Biochemist: The target is a bacterial DUF3791 domain-containing protein, with this sequence: MEADKTLLHMKFSRVVARFAEQQKIPAEKALEFFYHSETYRELNEGIADLHCRSDQYIVDELKAEYLDLNG

The starting binder is an antibody Fv, its heavy (HC) and light (LC) chains each numbered sequentially: VH: EVQLQESGTELVKPGASVKISCKASGYDFTGYFMHWVKQRPEQGLEWIGYINPYNGKTKYNEKFKVKATLTADQSSSTAYMQLNSLTSEDSAVYFCKRRASLGSNFEYWGQGTTLTVSS VL: DIELTQSPSSLSASLGGKVTITCKASQDIDNYLGWYQHKPGKGPRLLIHYASILVPGIPSRFRGSGSGRDYSFSISNLEGGDIATYYCLQEYTGDTFGGGTKLEIK

A model of the two together, with the target as the first chain:
């Protein structure tokens, strides 16, 4: 249980960093967006098998959500 | 037992629309993405897109963004795919599928819906 | 979008033989690749996921390997029941099927 949460939080860090880089936005903005996103909630609650998907897959989900809100 | 039951065979005219259903049972419908796949005998398999039944979020193969609209109804545990402006190129077998949970990695597929678009 | 180039498009082989199918991605997909068997009148069946991990219940004569952009799938000790079309699918970002390989057994 604790190891699973640690691995998941490491994934969060990688996803946020990659999202910030690809969207060319500050890390603080990327972090705030991620933790308020539906993508985070789904990933954290295990609603789908998102934790098994690649970091890029999750970043693509975040990008789609970001464009919907900012587009 | 996980089951995905698709709607029956459809025969439609060019220019019409059709809505194919995929009724899920045996699992928490909102816990998994529902994917759609097109199969034509000599052209193989094409991924159409998915829907997250929990919140209605969708993602489409660019090729199908205009052609297909994915929806889901939580109360009936049913996913839908509407295909618009039908042409003969849309004649195919259409599958819904759900990915298995981590560790087992089984997938569950509907039986397929045969769509025939004919003049 | 990620493209998958699957080769060959068709194969003919003998019972008890071995075949190899390849799938090349347009970019590094970090082993997020599956191999499917599709027989007429049935839905596709996942055989291998994450490039090399056999789905429970699938015989070990099915094997996947590769990394990065280059992936291989093989079937050893071919049986009549292996007559099918085989597909790779990438799940790194989006979903993309390869063009398929029709396997016939003489």
């Amino acid at each position: 249980m604790e190891a699973d949460k640690t691995l998941l939080h490491m994934k969060f860090s990688r996803v946020v960093a990659r999202f910030a880089e690809q969207q060319k936005i500050p890390a603080e903005k990327a972090l705030e967006f991620f933790y308020h996103s539906e993508t985070y909630r789904e990933l954290n609650e295990g609603i789908a098998d998102l934790h098994c998907r690649s970091d890029q897959y999750i970043v693509d989900e975040l990008k789609a959500e970001y464009l919907d809100l900012n587009g | 037992e996980v089951q995905l039951q698709e709607s029956g065979t459809e025969l439609v005219k060019p220019g019409a629309s059709v809505k194919i259903s995929c009724k899920a049972s045996g699992y928490d419908f909102t816990g998994y993405f529902m994917h759609w796949v097109k199969q034509r005998p000599e052209q193989g398999l094409e991924w159409i897109g998915y829907i997250n039944p929990y919140n209605g979020k969708t993602k489409y193969n660019e090729k199908f963004k205009v052609k297909a609209t994915l929806t889901a109804d939580q109360s009936s545990s049913t996913a839908y795919m509407q295909l618009n402006s039908l042409t003969s190129e849309d004649s195919a077998v259409y599958f819904c599928k759900r990915r298995a949970s981590l560790g087992s990695n089984f997938e569950y597929w509907g039986q397929g819906t045969t769509l025939t678009v004919s003049s | 979008d990620i493209e998958l180039t699957q080769s060959p498009s068709s194969l003919s082989a003998s019972l008890g033989g071995k075949v190899t199918i390849t799938c090349k991605a347009s970019q590094d997909i970090d082993n997020y690749l599956g191999w499917y068997q599709h027989k007429p009148g049935k839905g596709p069946r996942l055989l291998i996921h994450y490039a090399s991990i056999l789905v429970p219940g699938i015989p070990s004569r099915f094997r996947g390997s590769g990394s990065g952009r280059d992936y291989s799938f093989s079937i050893s000790n071919l049986e009549g029941g292996d007559i099918a079309t085989y597909y790779c699918l990438q799940e790194y970002t989006g979903d993309t099927f390869g063009g398929g390989t029709k396997l016939e057994i003489k």

What is the site like?

Structural biologist: Mostly helical, with acidic residues including Glu42, Asp60 and Glu61, and loops carrying Ala48 and Arg53. Every structure and binding outcome here is computed, not measured. Each step mutates the reference, our best design so far, and only improvements carry forward.

Biochemist: HC Thr30 grazes target Ile47, and LC Asp95 grazes Tyr57. Would I regret ordering threonine 30 to valine with aspartate 95 to tryptophan?

Structural biologist: Probably; predicted binding gets worse. No reliable pose emerges to implicate either mutation.

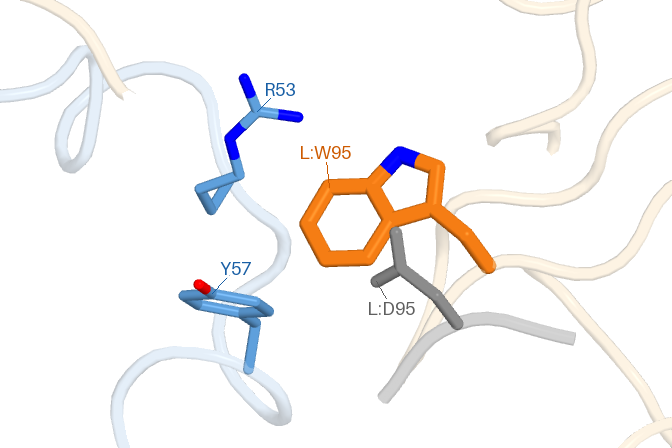
LC aspartate 95 to tryptophan (old gray, new orange), with target Arg53 and Tyr57 (blue). Only one of the repeated predictions is pictured each time, with dashes for its possible hydrogen bonds; the text follows the consensus of the predictions, so the two can differ.

Biochemist: HC Asn55 hydrogen-bonds to target Glu42. Could asparagine 55 to glutamate weaken the interaction?

Structural biologist: Yes, that is the prediction. The pose is uncertain, but neighboring carboxylates would plausibly repel.

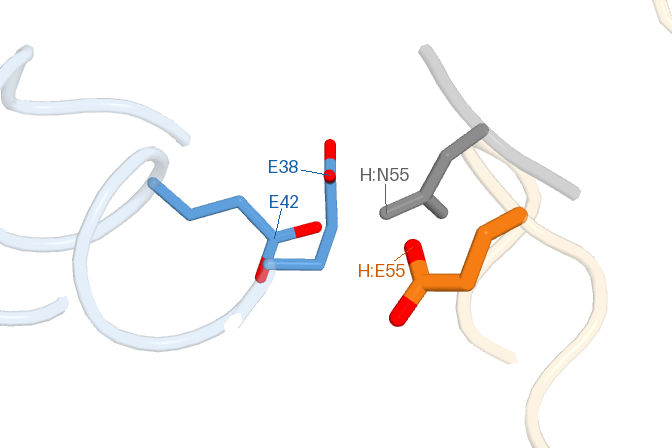
HC asparagine 55 to glutamate, with target Glu38 and Glu42.

Biochemist: HC Gly31 shares a backbone hydrogen bond with target Ala48, and HC Tyr50 hydrogen-bonds to Glu61. Does glycine 31 to arginine with tyrosine 50 to asparagine improve on the reference?

Structural biologist: No, predicted binding is on a par. Arg31 adds hydrogen bonds to the target backbone at Glu45, Gly46 and Asp49, but Asn50 loses Glu61 and HC Asn52 loses Glu42. Gains and losses may cancel.

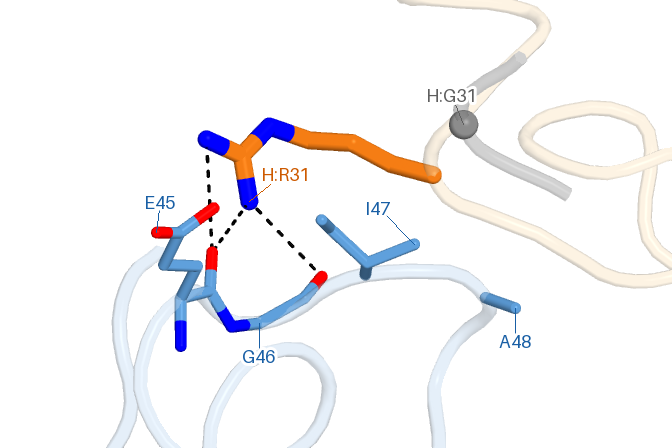
HC glycine 31 to arginine, with target Glu45 through Ala48.

Biochemist: LC Tyr32 rests against target Arg53 and Ser54, while LC Tyr92 hydrogen-bonds to Arg18 and contacts Ser54 and Gln56. How would tyrosine 32 to glutamine with tyrosine 92 to isoleucine change engagement?

Structural biologist: Predicted engagement weakens, leaving no dependable pose. Losing one or both rings probably costs packing.

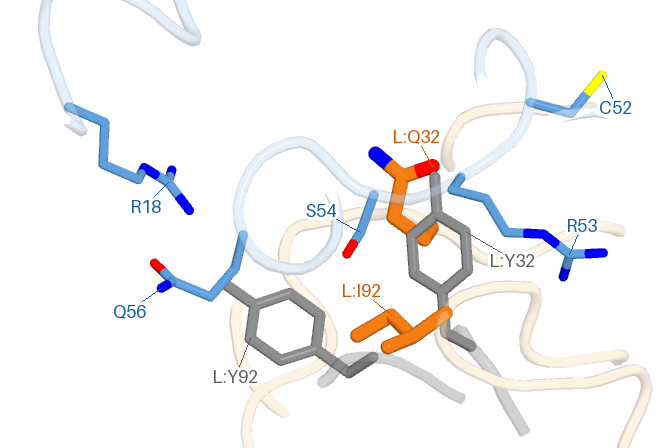
LC tyrosine 32 to glutamine and tyrosine 92 to isoleucine, with target Arg18, Arg53 and Ser54.

Biochemist: HC Lys57 hydrogen-bonds to target Thr39 and salt-bridges Glu42 and Glu61; LC Thr93 hydrogen-bonds to Asp60. Does lysine 57 to arginine with threonine 93 to asparagine bind more poorly, as my colleague thinks?

Structural biologist: Yes, the prediction agrees. Without a trustworthy pose, contacts cannot say why.

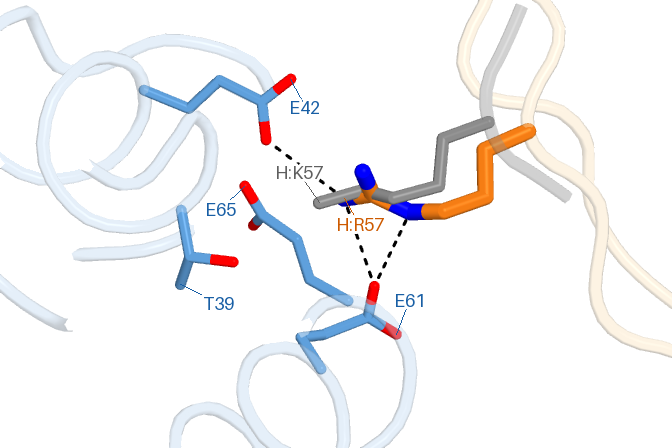
HC lysine 57 to arginine, with target Thr39, Glu42 and Glu61.

Biochemist: Would I regret ordering HC lysine 57 to arginine alone, starting from those same contacts?

Structural biologist: No, predicted binding improves, making this the reference. Arg57 lies against target Ala64 and Glu65 and salt-bridges Asp68, although HC Asn55 loses Glu42. Arginine's reach may suit this acidic stretch. The comparison also implicates LC Asn93 in the previous decline.

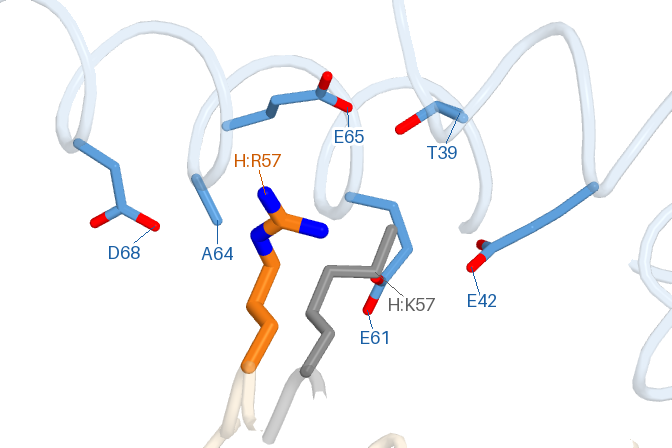
HC lysine 57 to arginine, with target Ala64, Glu65 and Asp68.

Biochemist: HC Gly31 still bonds to target Ala48 through its backbone. Could glycine 31 to lysine weaken the interaction?

Structural biologist: Unlikely; it is predicted to strengthen it, so Lys31 stays. The unchanged contact doesn't explain why, though positive charge may complement this acidic target.

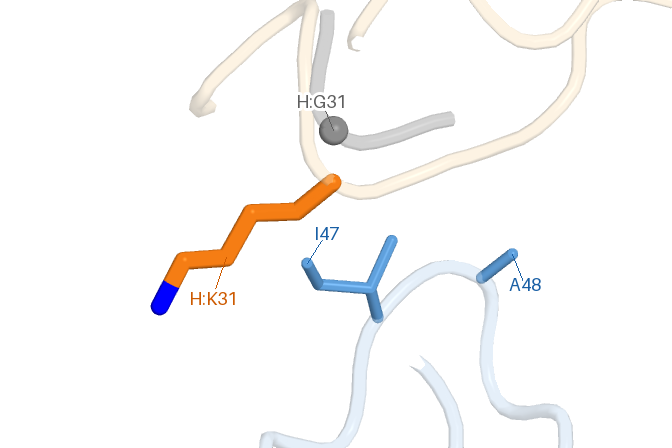
HC glycine 31 to lysine, with target Ile47 and Ala48.

Biochemist: HC Leu102 touches target His51 and Cys52, with a backbone hydrogen bond to Asp49; LC Thr93 contacts Gln56 and Asp60. Does leucine 102 to isoleucine with threonine 93 to histidine beat the reference?

Structural biologist: No, predicted binding declines. Ile102 retains only Cys52, while His93 keeps both partners. Branching nearer the backbone may disturb the HC loop, but neither mutation is isolated.

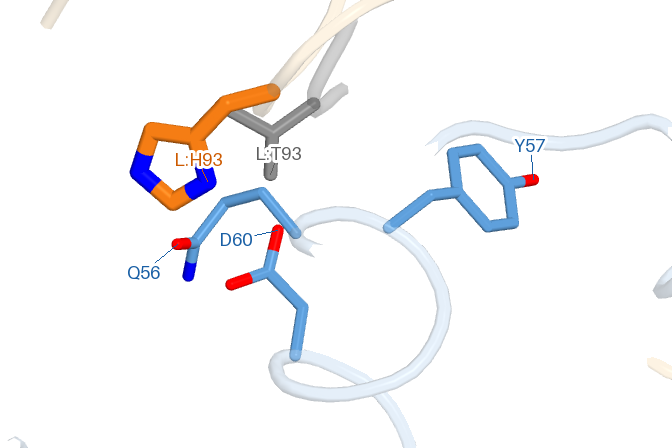
LC threonine 93 to histidine, with target Gln56 and Asp60.

Biochemist: HC Arg99 presses against target Arg53, another positive charge. How would arginine 99 to histidine change engagement?

Structural biologist: Predicted engagement is about unchanged. His99 replaces the repulsion with a hydrogen bond to Arg53, apparently not enough on its own.

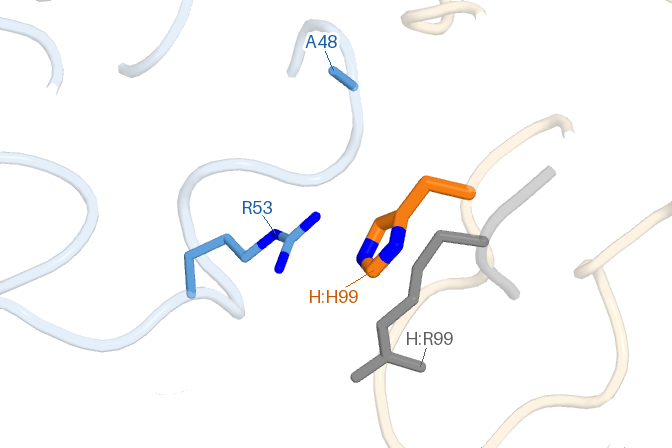
HC arginine 99 to histidine, with target Ala48 and Arg53.

Biochemist: HC Lys31 bonds to target Ala48, and HC Tyr32 skims Ala48 and Asp49. LC Tyr32 contacts Arg53 and Ser54, and LC Thr93 contacts Gln56 and Asp60. Take HC lysine 31 to serine and tyrosine 32 to arginine, plus LC tyrosine 32 to glutamine and threonine 93 to histidine. Is my colleague right to expect poorer binding?

Structural biologist: Yes, predicted binding is far worse, with no credible pose. Both LC mutations appear in earlier declines, but blame cannot be apportioned.

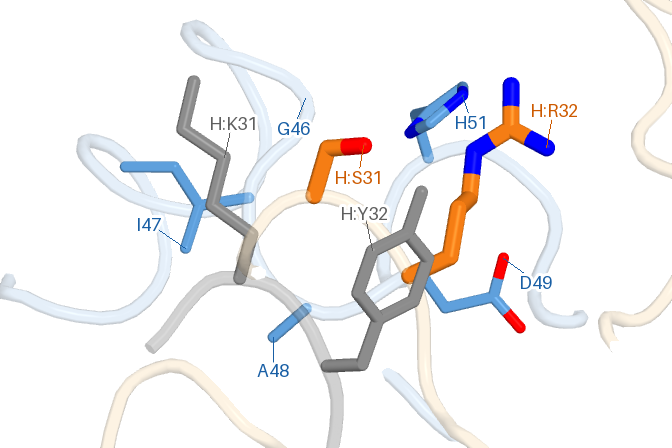
HC lysine 31 to serine and tyrosine 32 to arginine, with target Ala48 and Asp49.

Biochemist: LC Tyr92 engages target Arg18, Ser54 and Gln56. Would I regret ordering tyrosine 92 to glycine?

Structural biologist: Probably; predicted binding falls sharply, and the pose is unresolved. Glycine removes the ring's packing and hydrogen-bonding hydroxyl, and may loosen the loop.

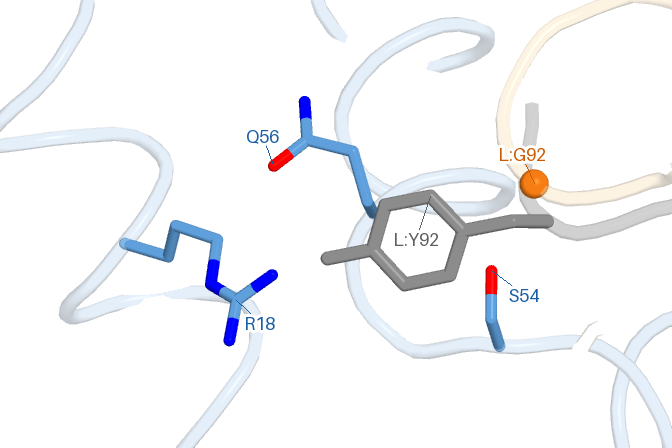
LC tyrosine 92 to glycine, with target Arg18, Ser54 and Gln56.

Biochemist: HC Arg99 still faces target Arg53, and LC Thr93 meets Gln56 and Asp60. Could arginine 99 to histidine with threonine 93 to serine weaken the interaction?

Structural biologist: Unlikely; the modelled interaction strengthens, and both carry forward. His99 rests on Arg53, and Ser93 keeps the Asp60 hydrogen bond. Since His99 alone changes little, the smaller serine seems to help, perhaps only alongside it.

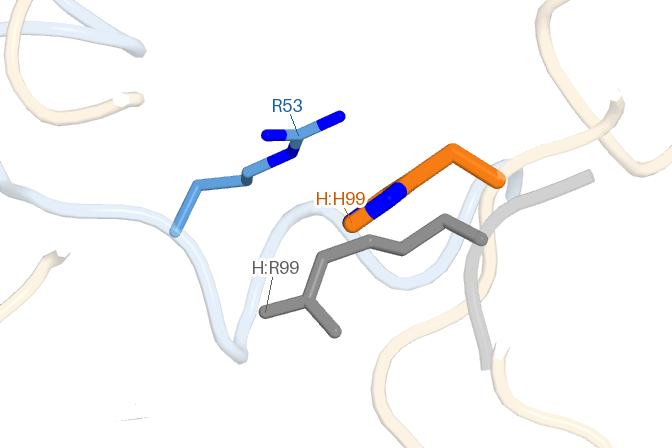
HC arginine 99 to histidine, with target Arg53.

Biochemist: In this reference, HC Asn55 again hydrogen-bonds to target Glu42, while HC Gly103 has no steady partner. Does asparagine 55 to valine with glycine 103 to aspartate improve binding?

Structural biologist: Yes, predicted binding improves, and both stay. Val55 nestles against target Glu38, HC Phe33 gains packing with Glu61, and HC Tyr50 with Tyr57. Valine may suit glutamate's nonpolar stem, though Asp103, still without steady contact, could act indirectly.

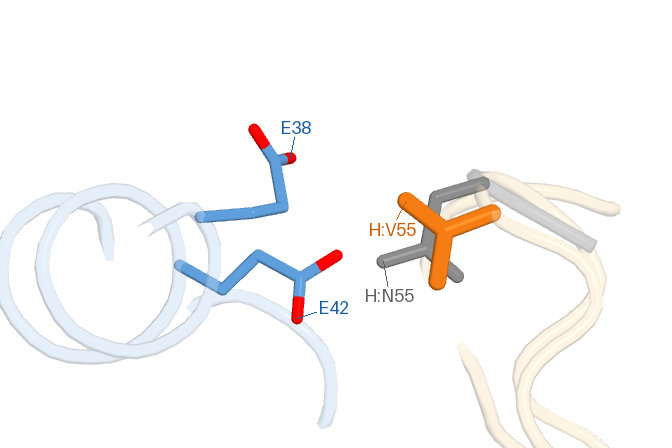
HC asparagine 55 to valine, with target Glu38 and Glu42.

Biochemist: HC Val55 touches target Glu38, HC Lys59 salt-bridges Asp60, HC Ser104 lacks steady contact, and LC Glu91 salt-bridges Arg53. How would valine 55 to leucine, lysine 59 to arginine, serine 104 to tyrosine and glutamate 91 to aspartate together change engagement?

Structural biologist: Predicted engagement strengthens, giving a new reference. Leu55 spans Glu38 and Glu42, Arg59 adds packing to its salt bridge, Asp91 keeps Arg53, and Tyr104 finds no lasting partner. Fuller packing may explain it, but no single mutation earns the credit.

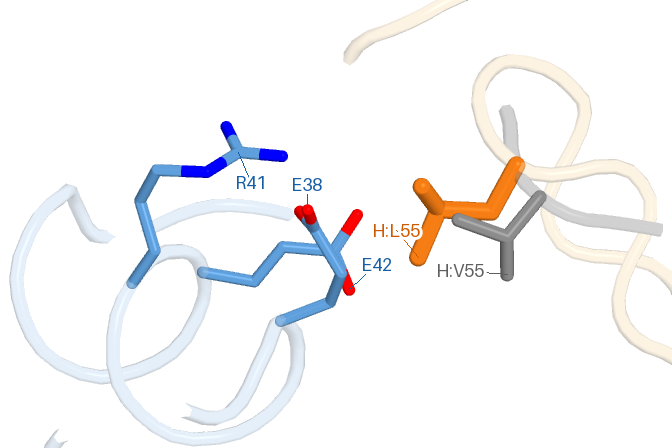
HC valine 55 to leucine, with target Glu38 and Glu42.

Biochemist: HC His99 now only brushes target Arg53. Does histidine 99 to asparagine bind more poorly, as my colleague suspects?

Structural biologist: No, predicted binding is comparable, so His99 remains. Asn99 merely skims Ala48 and Arg53, suggesting this position contributes little directly.

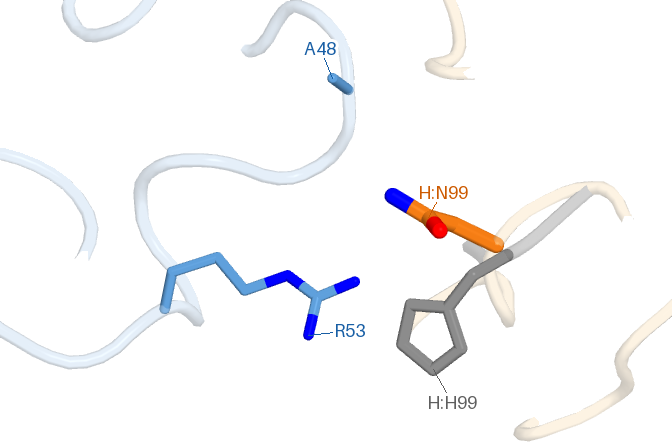
HC histidine 99 to asparagine, with target Ala48 and Arg53.

Biochemist: HC Phe33 sits against target Ala48, Leu50 and Glu61. Would I regret ordering phenylalanine 33 to tryptophan?

Structural biologist: Probably; predicted binding worsens. Trp33 also reaches Tyr57, but HC Tyr50 loses packing with Glu61, and HC Ser101 with Cys52. The larger ring may displace other contacts.

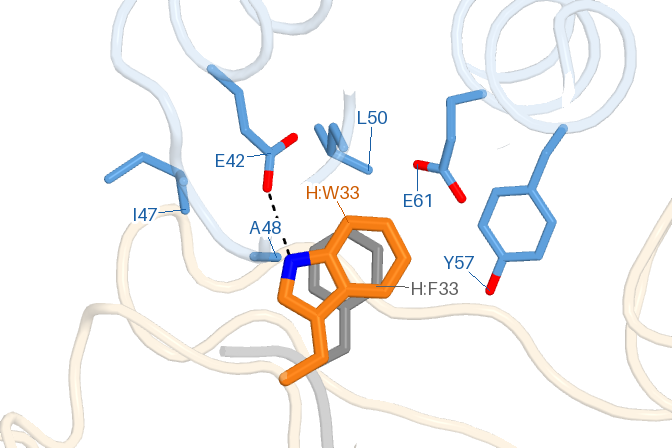
HC phenylalanine 33 to tryptophan, with target Ala48, Leu50, Tyr57 and Glu61.

Biochemist: Which design is best overall?

Structural biologist: The reference from the step introducing HC Leu55, with a confidently modelled interface and far better predicted binding than the start: VH: EVQLQESGTELVKPGASVKISCKASGYDFTKYFMHWVKQRPEQGLEWIGYINPYLGRTRYNEKFKVKATLTADQSSSTAYMQLNSLTSEDSAVYFCKRHASLDYNFEYWGQGTTLTVSS VL: DIELTQSPSSLSASLGGKVTITCKASQDIDNYLGWYQHKPGKGPRLLIHYASILVPGIPSRFRGSGSGRDYSFSISNLEGGDIATYYCLQDYSGDTFGGGTKLEIK

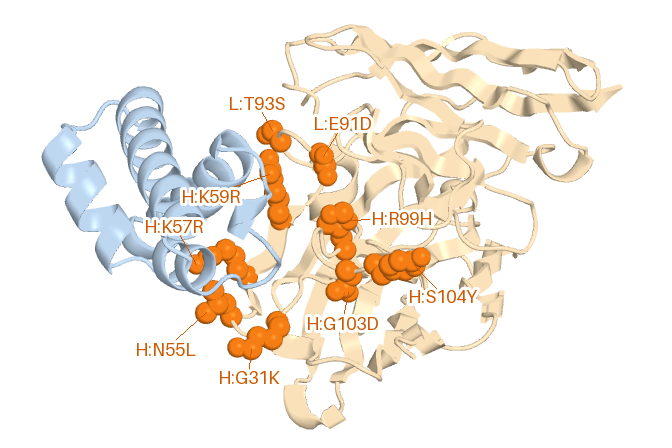
The final complex, target pale blue and binder pale orange, with mutated side chains as orange spheres.

Biochemist: What does this target want from a binder?

Structural biologist: The predictions favor arginines at HC 57 and 59, facing target Glu61, Glu65 and Asp60, and a nonpolar residue at HC 55 across Glu38 and Glu42. Lysine suits HC 31, beside Ile47 and Ala48. An acid at LC 91 pairs with Arg53, and a small hydroxyl side chain at LC 93 bonds to Asp60.

Aromatics carry much of the packing: LC Tyr92 most clearly, with LC Tyr32 around target Ser54, and HC Phe33 and Tyr50 around Glu61. HC Leu102 covers Asp49 and Cys52.

The predictions argue against removing the LC Tyr92 ring, or placing glutamate at HC 55, tryptophan at HC 33, or asparagine and possibly histidine at LC 93.